The starting design is an antibody Fv directed at bacterial small ribosomal subunit protein bS16.

Target sequence: MVVIRLARGGAKKRPFFNIVAADSRNRRDGRFIERVGYYNPVASGAEKGLVVNTERLAYWEQNGAQLSPTVARLVKQAAKAAA

Starting design: VH: EVQLVESGGGLVQPGGSLRLSCAASGFIIRLYTMNWVRQAPGKGLEWVGEILSIYYGGTTHYAESVKGRFTISRDDSKNSLYLQMNSLKTEDTAVYYCARIIKLLFPSPRAGGLKDPWGQGTTVTVSS VL: DIVMTQTPLSLSVTPGQPASISCKSSQSLLNEFGVNYLNWVLQKPGQSPQRLIYEASNRDSGVPDRFSGSGSGTDFTLKISRVEAEDVGVYYCMQSFRLPTFGQGTKLEIK

Structure prediction before any mutation:
Amino acid sequence: MVVIRLARGGAKKRPFFNIVAADSRNRRDGRFIERVGYYNPVASGAEKGLVVNTERLAYWEQNGAQLSPTVARLVKQAAKAAA
Amino acid sequence: EVQLVESGGGLVQPGGSLRLSCAASGFIIRLYTMNWVRQAPGKGLEWVGEILSIYYGGTTHYAESVKGRFTISRDDSKNSLYLQMNSLKTEDTAVYYCARIIKLLFPSPRAGGLKDPWGQGTTVTVSS
Amino acid sequence: DIVMTQTPLSLSVTPGQPASISCKSSQSLLNEFGVNYLNWVLQKPGQSPQRLIYEASNRDSGVPDRFSGSGSGTDFTLKISRVEAEDVGVYYCMQSFRLPTFGQGTKLEIK
Repeated sequence: MVVIRLARGGAKKRPFFNIVAADSRNRRDGRFIERVGYYNPVASGAEKGLVVNTERLAYWEQNGAQLSPTVARLVKQAAKAAA
Repeated sequence: EVQLVESGGGLVQPGGSLRLSCAASGFIIRLYTMNWVRQAPGKGLEWVGEILSIYYGGTTHYAESVKGRFTISRDDSKNSLYLQMNSLKTEDTAVYYCARIIKLLFPSPRAGGLKDPWGQGTTVTVSS
Repeated sequence: DIVMTQTPLSLSVTPGQPASISCKSSQSLLNEFGVNYLNWVLQKPGQSPQRLIYEASNRDSGVPDRFSGSGSGTDFTLKISRVEAEDVGVYYCMQSFRLPTFGQGTKLEIK
């Protein structure tokens, strides 16, 4: 089953997350199929804290992928900001 | 497998109204930004308007030439897109296509596996 | 509104010969993540439009490799390395960086 979830990335000490489509049986921070965005909870200034490729989310969700609760919330934030 | 089928075209007098339909199959229409594009006889393609995916709140945008006269809507239960055309003018005479136009925020090697369907078109003639 | 300008507006090509179509935009189509919002669309005689190239250089599934797109920012090119009879039709560039707009079209014919 494909899930859309956060995967920790970036350097140590600064949390940074990729938003990825991955097989649910894979490790959270391991192999994934496609990166569809990122979330930087400590972004400041001109840094973008949240970037989502919603067209790729559409592809995966249409094909049965489930969004994790955290990703679902973040997508709603991105939609509101883009409007 | 993915398909768009337009209907509802016809002959109408200037000032009249017409509603076009676009039935989608093979994909869930609310997840994608959908577009109306028209082509006047012997002319090129002209974008008419869009309704954004649910990820963008379903917001609509229109070409200046149709703003205030045309309204795009979607019925998720019928997986269908609509174009309500009011106050029609002779220059609105065209073949009207519905289309899915995918716009990626950053590169994706998997986008080539998605067809971007256009319908077969439906003809609107505005004439006295 | 972003103006898209195609040249030439008409091409007559001997089968097997190359063809090249230019498309220029009035504003850059390159976003902050390196995506060019430029598509090439073909309308064959009597048919509805179909996308050939997305993001300036990526071929859609089923598009022959004799088609190639290139360019970035404001200047884009579609090339057909060896024109075949099935390639006749009108070619449009279309931007989706802002509200979509199309070039005027380039009619390709076989001579």

All structures and binding outcomes here are computed predictions, with no experiments behind them. Binder residues are marked HC (heavy chain) or LC (light chain) and numbered sequentially along each chain. Unmarked residues belong to the target.

HC CDR3 lies across the target strands bearing Glu34, Val36 and Val51 and reaches past Asn53 to the helix at Glu55 and Arg56. HC CDR1 and CDR2 cover that helix from Thr54 to Gln62, while LC CDR1 meets Tyr38, Lys48 and Val51.

## Mutant 1: HC 55

HC p.Tyr55Arg replaces a CDR2 ring that rests against Thr54, Leu57, Ala58 and Val75 and hydrogen-bonds to Glu61. As modeled, the change appears to impair binding severely. No reliable pose emerges, probably because a flexible, charged side chain suits this largely nonpolar helical patch poorly.

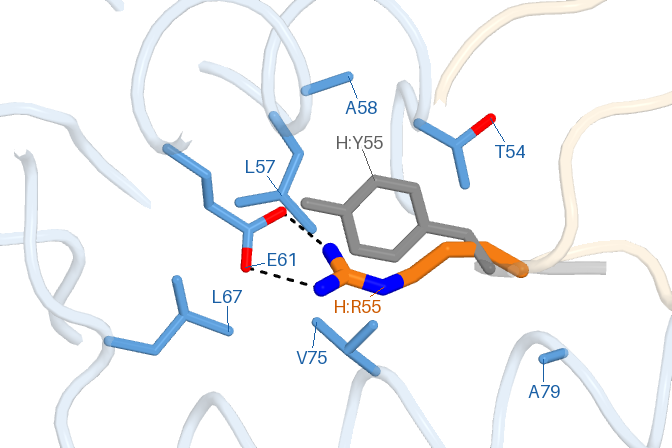
HC p.Tyr55Arg near Leu57, Ala58, Glu61 and Val75, with the old side chain gray, the new one orange and target residues blue. Dashes in these pictures mark polar contacts in a single prediction; some don't hold up in repeat predictions, and the text doesn't count them.

## Mutant 2: HC 27 and 103

In HC p.Phe27Ser/p.Lys103Thr, the original phenylalanine grazes Gln62 and the lysine backbone hydrogen-bonds to Glu55. The predicted classification is affinity-reducing. The pose is uncertain. Altered loop shape could be responsible, but neither change is isolated.

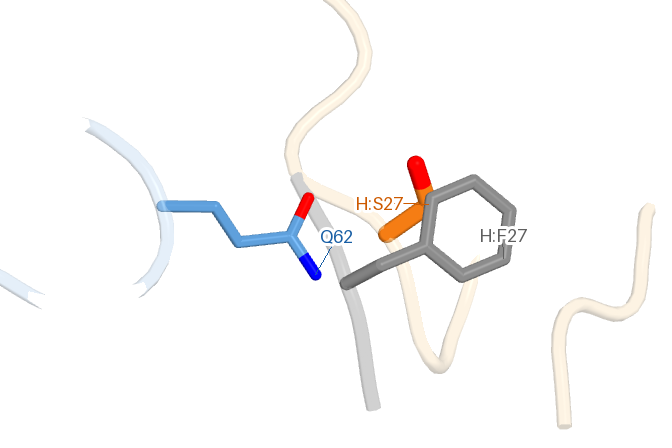
HC p.Phe27Ser beside Gln62.

## Mutant 3: HC 55, 101, 111 and 114

HC p.Tyr55Trp/p.Ile101Asn/p.Ala111Ser/p.Leu114Phe alters the helix-facing tyrosine and three CDR3 residues. The isoleucine brushes Glu55, the alanine brushes Arg56, and the leucine has no stable contact. Binding-wise, the mutant is predicted to be greatly impaired. It cannot be placed reliably. Tryptophan's bulk and missing hydroxyl are plausible causes, though the other changes may contribute.

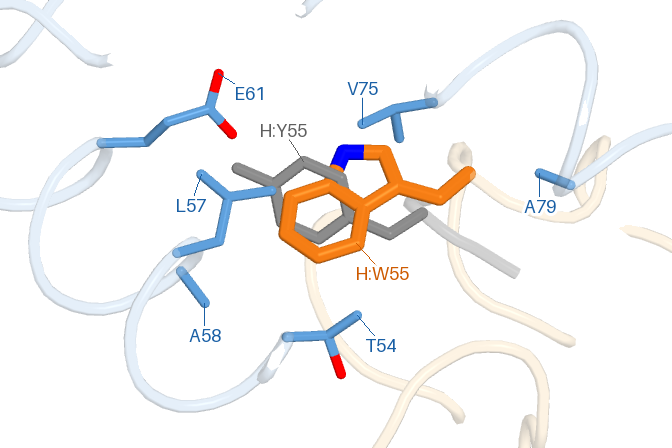
HC p.Tyr55Trp near Thr54, Leu57, Glu61 and Val75.

## Mutant 4: HC 106

HC p.Phe106Val removes a CDR3 ring that covers Val36, Gly37, Val51 and Asn53, at a position whose backbone hydrogen-bonds to Asn53. What it produces is much weaker predicted binding. No dependable pose results, and valine is probably too short to span these strands.

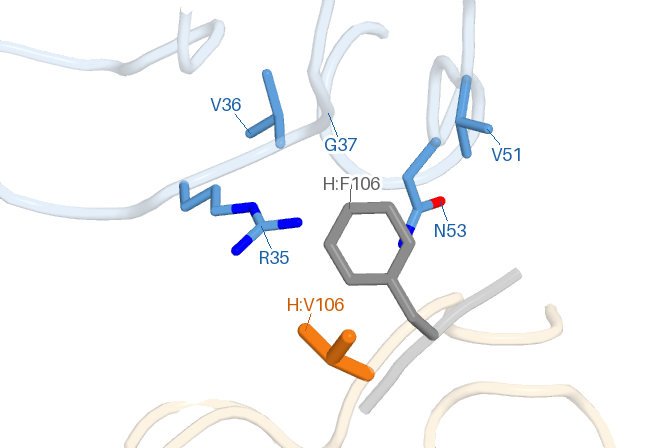
HC p.Phe106Val near Val36, Gly37, Val51 and Asn53.

## Mutant 5: HC 105

HC p.Leu105Pro replaces a residue that leans on Val51 and Asn53 and makes a backbone hydrogen bond to Asn53. Applied to the working design, still the starting one, it strongly disfavors predicted binding. The pose is unresolved. Proline lacks an amide hydrogen and constrains the backbone, so it may disrupt the pairing with Asn53.

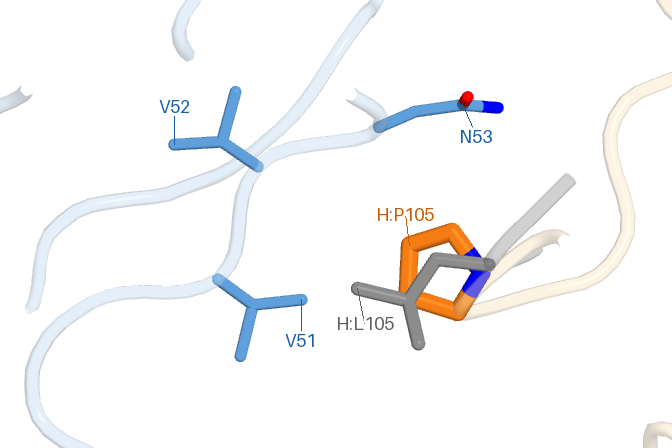
HC p.Leu105Pro beside Val51, Val52 and Asn53.

## Mutant 6: HC 106

HC p.Phe106Ile swaps the ring over Val36, Gly37, Val51 and Asn53 for a branched aliphatic chain. In the model, this appears to impair binding. Isoleucine only skims Val36, Gly37 and Asn53, suggesting that it fills the site poorly in this background.

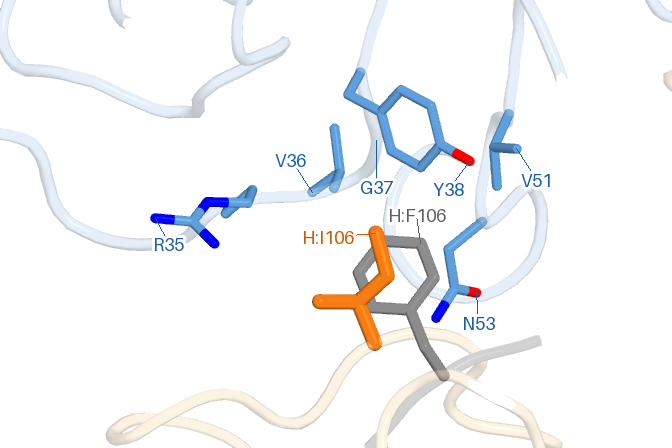
HC p.Phe106Ile near Val36, Gly37, Tyr38 and Asn53.

## Mutant 7: HC 105

HC p.Leu105Glu puts an acid in place of the leucine against Val51 and Asn53. The predicted classification is affinity-enhancing, and this becomes the working design. Glutamate keeps the Val51 contact and the backbone bond to Asn53 while adding a salt bridge to Lys48, a likely source of the gain. Contacts also shift elsewhere: HC Thr59 bonds to the Ala82 backbone, while HC Tyr56 loses its Thr54 hydrogen bond and its Ala82 contact.

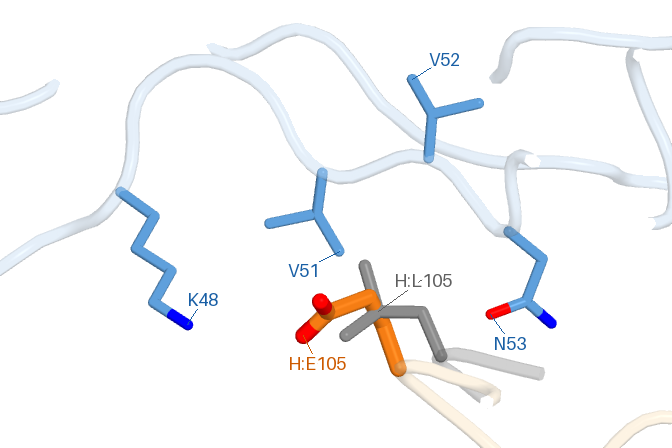
HC p.Leu105Glu with Lys48, Val51 and Asn53.

## Mutant 8: HC 27, 102, 108 and 111

Before HC p.Phe27His/p.Ile102Lys/p.Ser108Tyr/p.Ala111Gln, the phenylalanine grazes Gln62, the isoleucine rests on Glu55, the serine hydrogen-bonds to Glu34, and the alanine has no lasting contact. What the set produces is much weaker computed binding. HC Lys102 gains a salt bridge to Glu55, but HC Tyr108 trades the Glu34 bond for contact with Asn53, and HC Tyr32 loses packing against Glu55 and Gln62. These losses may outweigh the new charge pair.

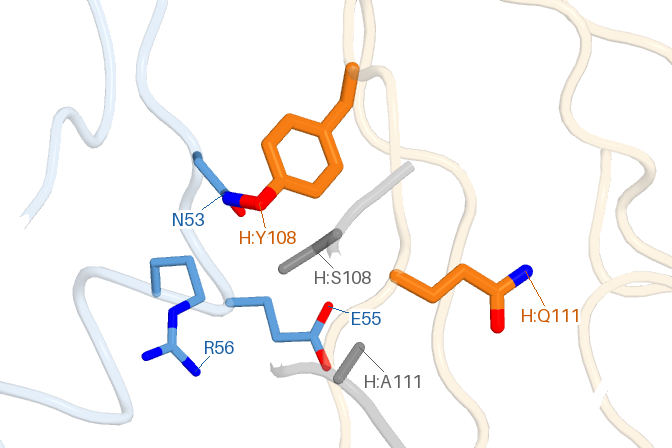
HC p.Ser108Tyr/p.Ala111Gln near Asn53, Glu55 and Arg56, with the old binder overlaid on the new pose.

## Mutant 9: HC 106

HC p.Phe106Val again removes the ring over Val36, Gly37, Val51 and Asn53, now next to HC Glu105. Applied to the working design, it strongly disfavors modeled binding. No trustworthy pose appears, so the neighboring glutamate seemingly cannot compensate for lost packing.

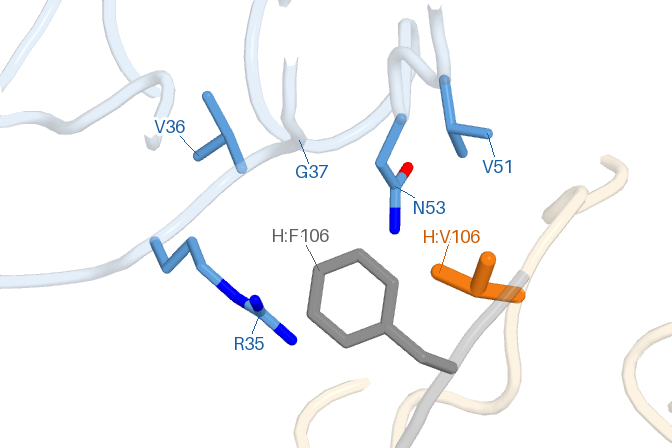
HC p.Phe106Val with Val36, Gly37, Val51 and Asn53.

## Mutant 10: HC 113

HC p.Gly113Asp adds a side chain at a CDR3 position without persistent target contact. As modeled, it appears to enhance binding and is carried forward. The aspartate forms a salt bridge with Arg56, and HC Leu114 settles against the same arginine. Both interactions plausibly help.

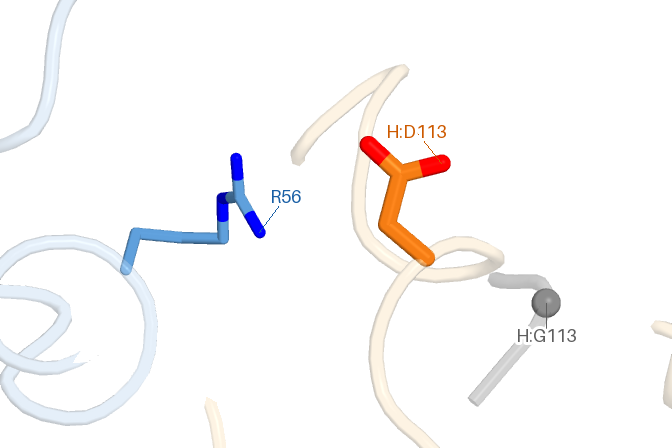
HC p.Gly113Asp beside Arg56.

## Mutant 11: HC 106

HC p.Phe106Ser puts a small polar group where the ring covers Val36, Gly37, Val51 and Asn53. The predicted classification is strongly affinity-reducing. Serine keeps the backbone bond to Asn53 and adds another hydrogen bond there, but this apparently cannot replace the nonpolar coverage of the strands.

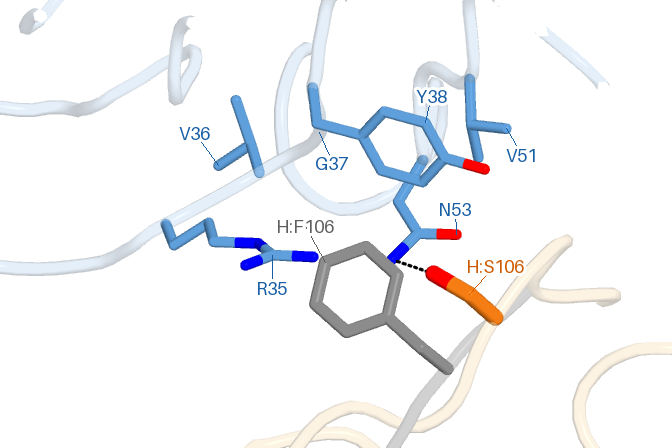
HC p.Phe106Ser near Val36, Gly37, Val51 and Asn53.

## Mutant 12: HC 106 with LC 33, 35 and 96

HC p.Phe106Ile comes with LC p.Phe33His/p.Val35Ile/p.Ser96Ile. HC Phe106 covers the same strand patch, LC Phe33 touches Val51, and the other two make no stable contact. Binding-wise, the mutant is predicted to be improved, and all four changes are kept.

HC Ile106 now sits against Gly37 and Tyr38 and retains the backbone bond to Asn53. LC His33 contacts Tyr38 and Val51 and hydrogen-bonds to Tyr38, while both new LC isoleucines stay off the target. Since HC p.Phe106Ile alone fares worse in mutant 6, its surroundings probably matter, whether through these LC changes or the acids added since.

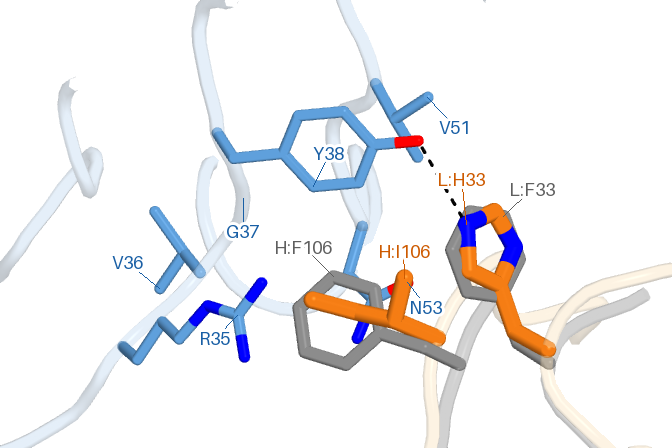
HC p.Phe106Ile and LC p.Phe33His around Gly37, Tyr38, Val51 and Asn53.

## Mutant 13: HC 102 and 110

HC p.Ile102Asn/p.Arg110Lys alters the isoleucine on Glu55 and an arginine that forms a salt bridge with Glu34 while lying against the like-charged Arg56. What the pair produces is essentially unaltered predicted binding, and it is not kept. Both new residues preserve the packing. The salt bridge disappears, suggesting that its net contribution is small.

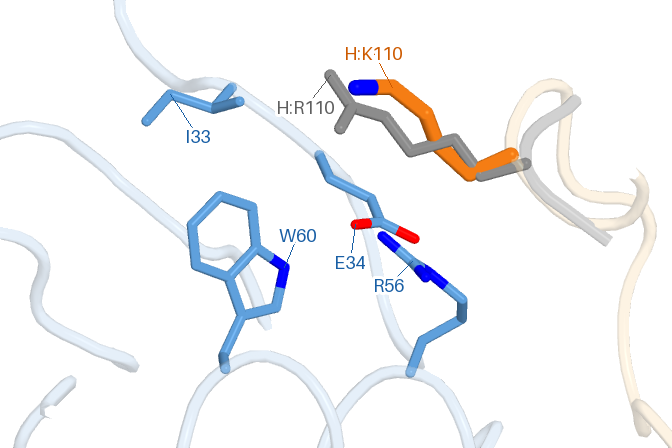
HC p.Arg110Lys near Ile33, Glu34, Arg56 and Trp60.

## Mutant 14: HC 32 and 102

HC p.Tyr32Lys/p.Ile102Asn changes the same Glu55-facing isoleucine and a CDR1 tyrosine that lies along Glu55, Ala58 and Gln62, hydrogen-bonding to the last. Applied to the working design, the pair disfavors predicted binding. HC Lys32 forms a salt bridge with Glu55 but leaves Gln62, and HC Lys103 loses its backbone bond to Glu55. The asparagine is tolerated in mutant 13, so losing the tyrosine is the likelier cause.

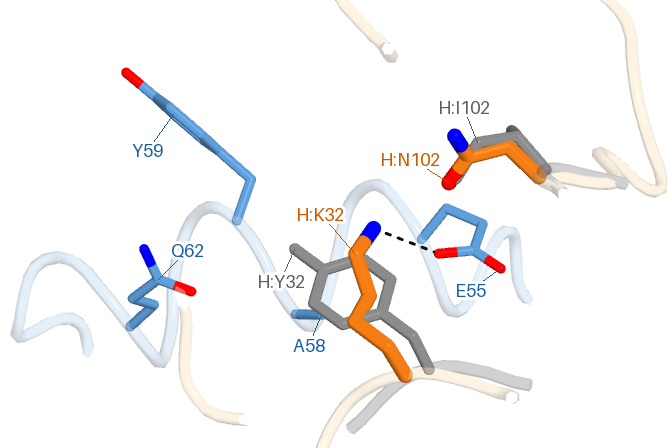
HC p.Tyr32Lys/p.Ile102Asn with Glu55, Ala58 and Gln62.

## Mutant 15: HC 31, 56, 106 and 114

HC p.Leu31Phe/p.Tyr56Phe/p.Ile106Arg/p.Leu114Lys replaces residues touching, respectively, Ala58 and Gln62; Thr54; Gly37, Tyr38 and Asn53; and Glu55 and Arg56. Modeled together, the changes appear to impair binding severely. No reliable pose is available. Charge on the strand patch or a lysine near Arg56 could be responsible, but the effects cannot be separated.

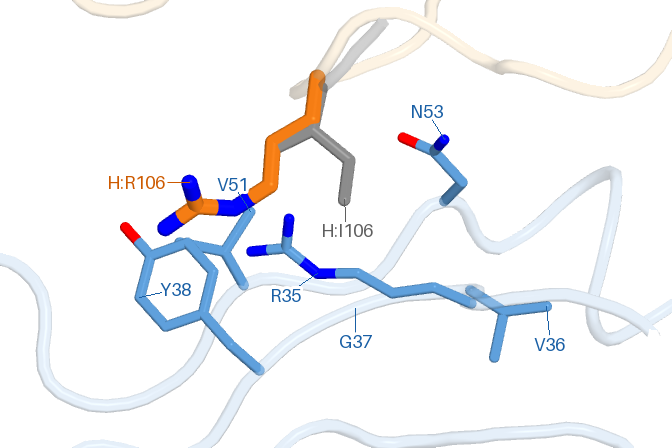
HC p.Ile106Arg near Gly37, Tyr38 and Asn53, with the mutant overlaid on the earlier design's pose.

## Mutant 16: HC 110

HC p.Arg110Tyr removes the arginine paired with Glu34 and close to Arg56. The predicted classification is roughly affinity-neutral, and the working design stands. Tyrosine contacts both residues and hydrogen-bonds to the Ile33 backbone. That bond and reduced repulsion may offset the lost salt bridge.

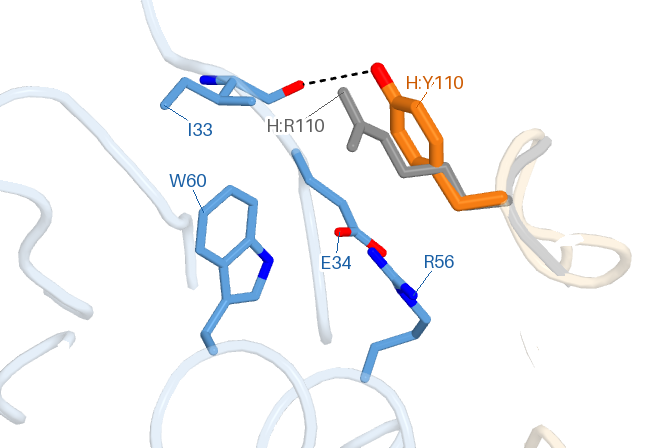
HC p.Arg110Tyr with Ile33, Glu34 and Arg56.

## Mutant 17: HC 56 and 110

HC p.Tyr56Lys/p.Arg110Lys replaces the CDR2 tyrosine on Thr54 and the arginine against Glu34 and Arg56. Binding-wise, the mutant is computed to be improved, and both changes are kept. The lysines preserve that packing without the Glu34 salt bridge, and HC Thr59 gains contact with Ala83. Mutant 13 hints that HC p.Tyr56Lys matters more, but the contacts do not clearly explain the gain.

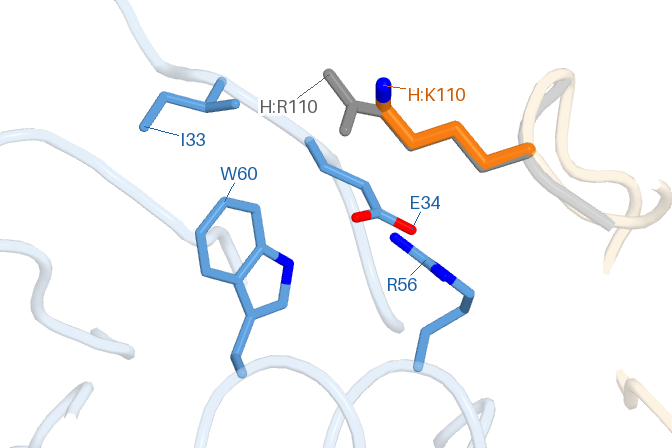
HC p.Arg110Lys beside Glu34, Arg56 and Trp60.

## Mutant 18: HC 114

HC p.Leu114Glu replaces a leucine lying against Glu55 and Arg56. What it produces is about the same predicted binding, so it is not adopted. A salt bridge to Arg56 replaces the packing, and HC Leu31 loses touch with Gln62, in what seems an even trade.

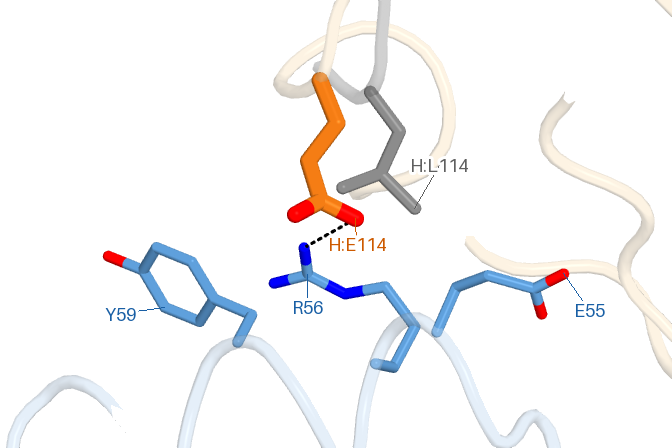
HC p.Leu114Glu near Glu55, Arg56 and Tyr59.

## The resulting design and what the target favors

The best design is mutant 17, predicted to bind far better than the start and with a confidently modeled interface. It carries HC p.Tyr56Lys/p.Leu105Glu/p.Phe106Ile/p.Arg110Lys/p.Gly113Asp and LC p.Phe33His/p.Val35Ile/p.Ser96Ile.

Final design: VH: EVQLVESGGGLVQPGGSLRLSCAASGFIIRLYTMNWVRQAPGKGLEWVGEILSIYKGGTTHYAESVKGRFTISRDDSKNSLYLQMNSLKTEDTAVYYCARIIKLEIPSPKAGDLKDPWGQGTTVTVSS VL: DIVMTQTPLSLSVTPGQPASISCKSSQSLLNEHGINYLNWVLQKPGQSPQRLIYEASNRDSGVPDRFSGSGSGTDFTLKISRVEAEDVGVYYCMQIFRLPTFGQGTKLEIK

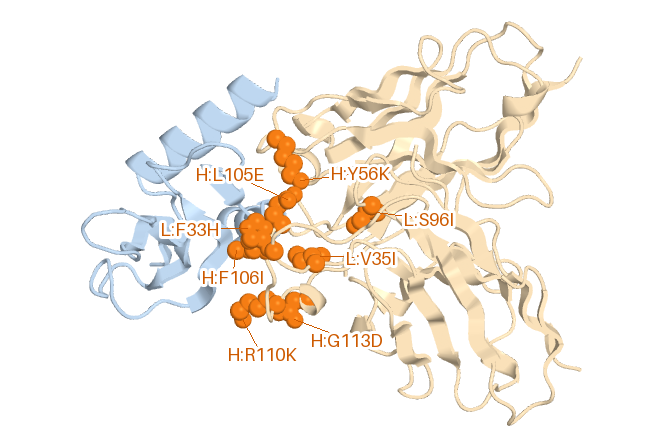
The final complex, with the target pale blue, the binder pale orange and side chains that differ from the start as orange spheres.

On the target helix, the predictions favor tyrosines at HC 55 and probably HC 32, which combine ring packing with hydrogen bonds to Glu61 and Gln62. Along the strands, they favor a CDR3 backbone able to pair with Asn53 and a sizable nonpolar residue at HC 106: phenylalanine, or isoleucine in the later background where LC His33 engages Tyr38.

Acids at HC 105 and 113 are favored near Lys48 and Arg56, although neither salt bridge persists in the final model, where LC Glu32 pairs with Lys48. HC 110 accepts arginine, lysine or tyrosine, HC 114 accepts leucine or glutamate, and HC 56 accommodates lysine.

The predictions argue against arginine at HC 55, proline at HC 105, and valine or serine at HC 106. They also discourage gaining a salt bridge to Glu55 at the expense of existing packing and hydrogen bonds.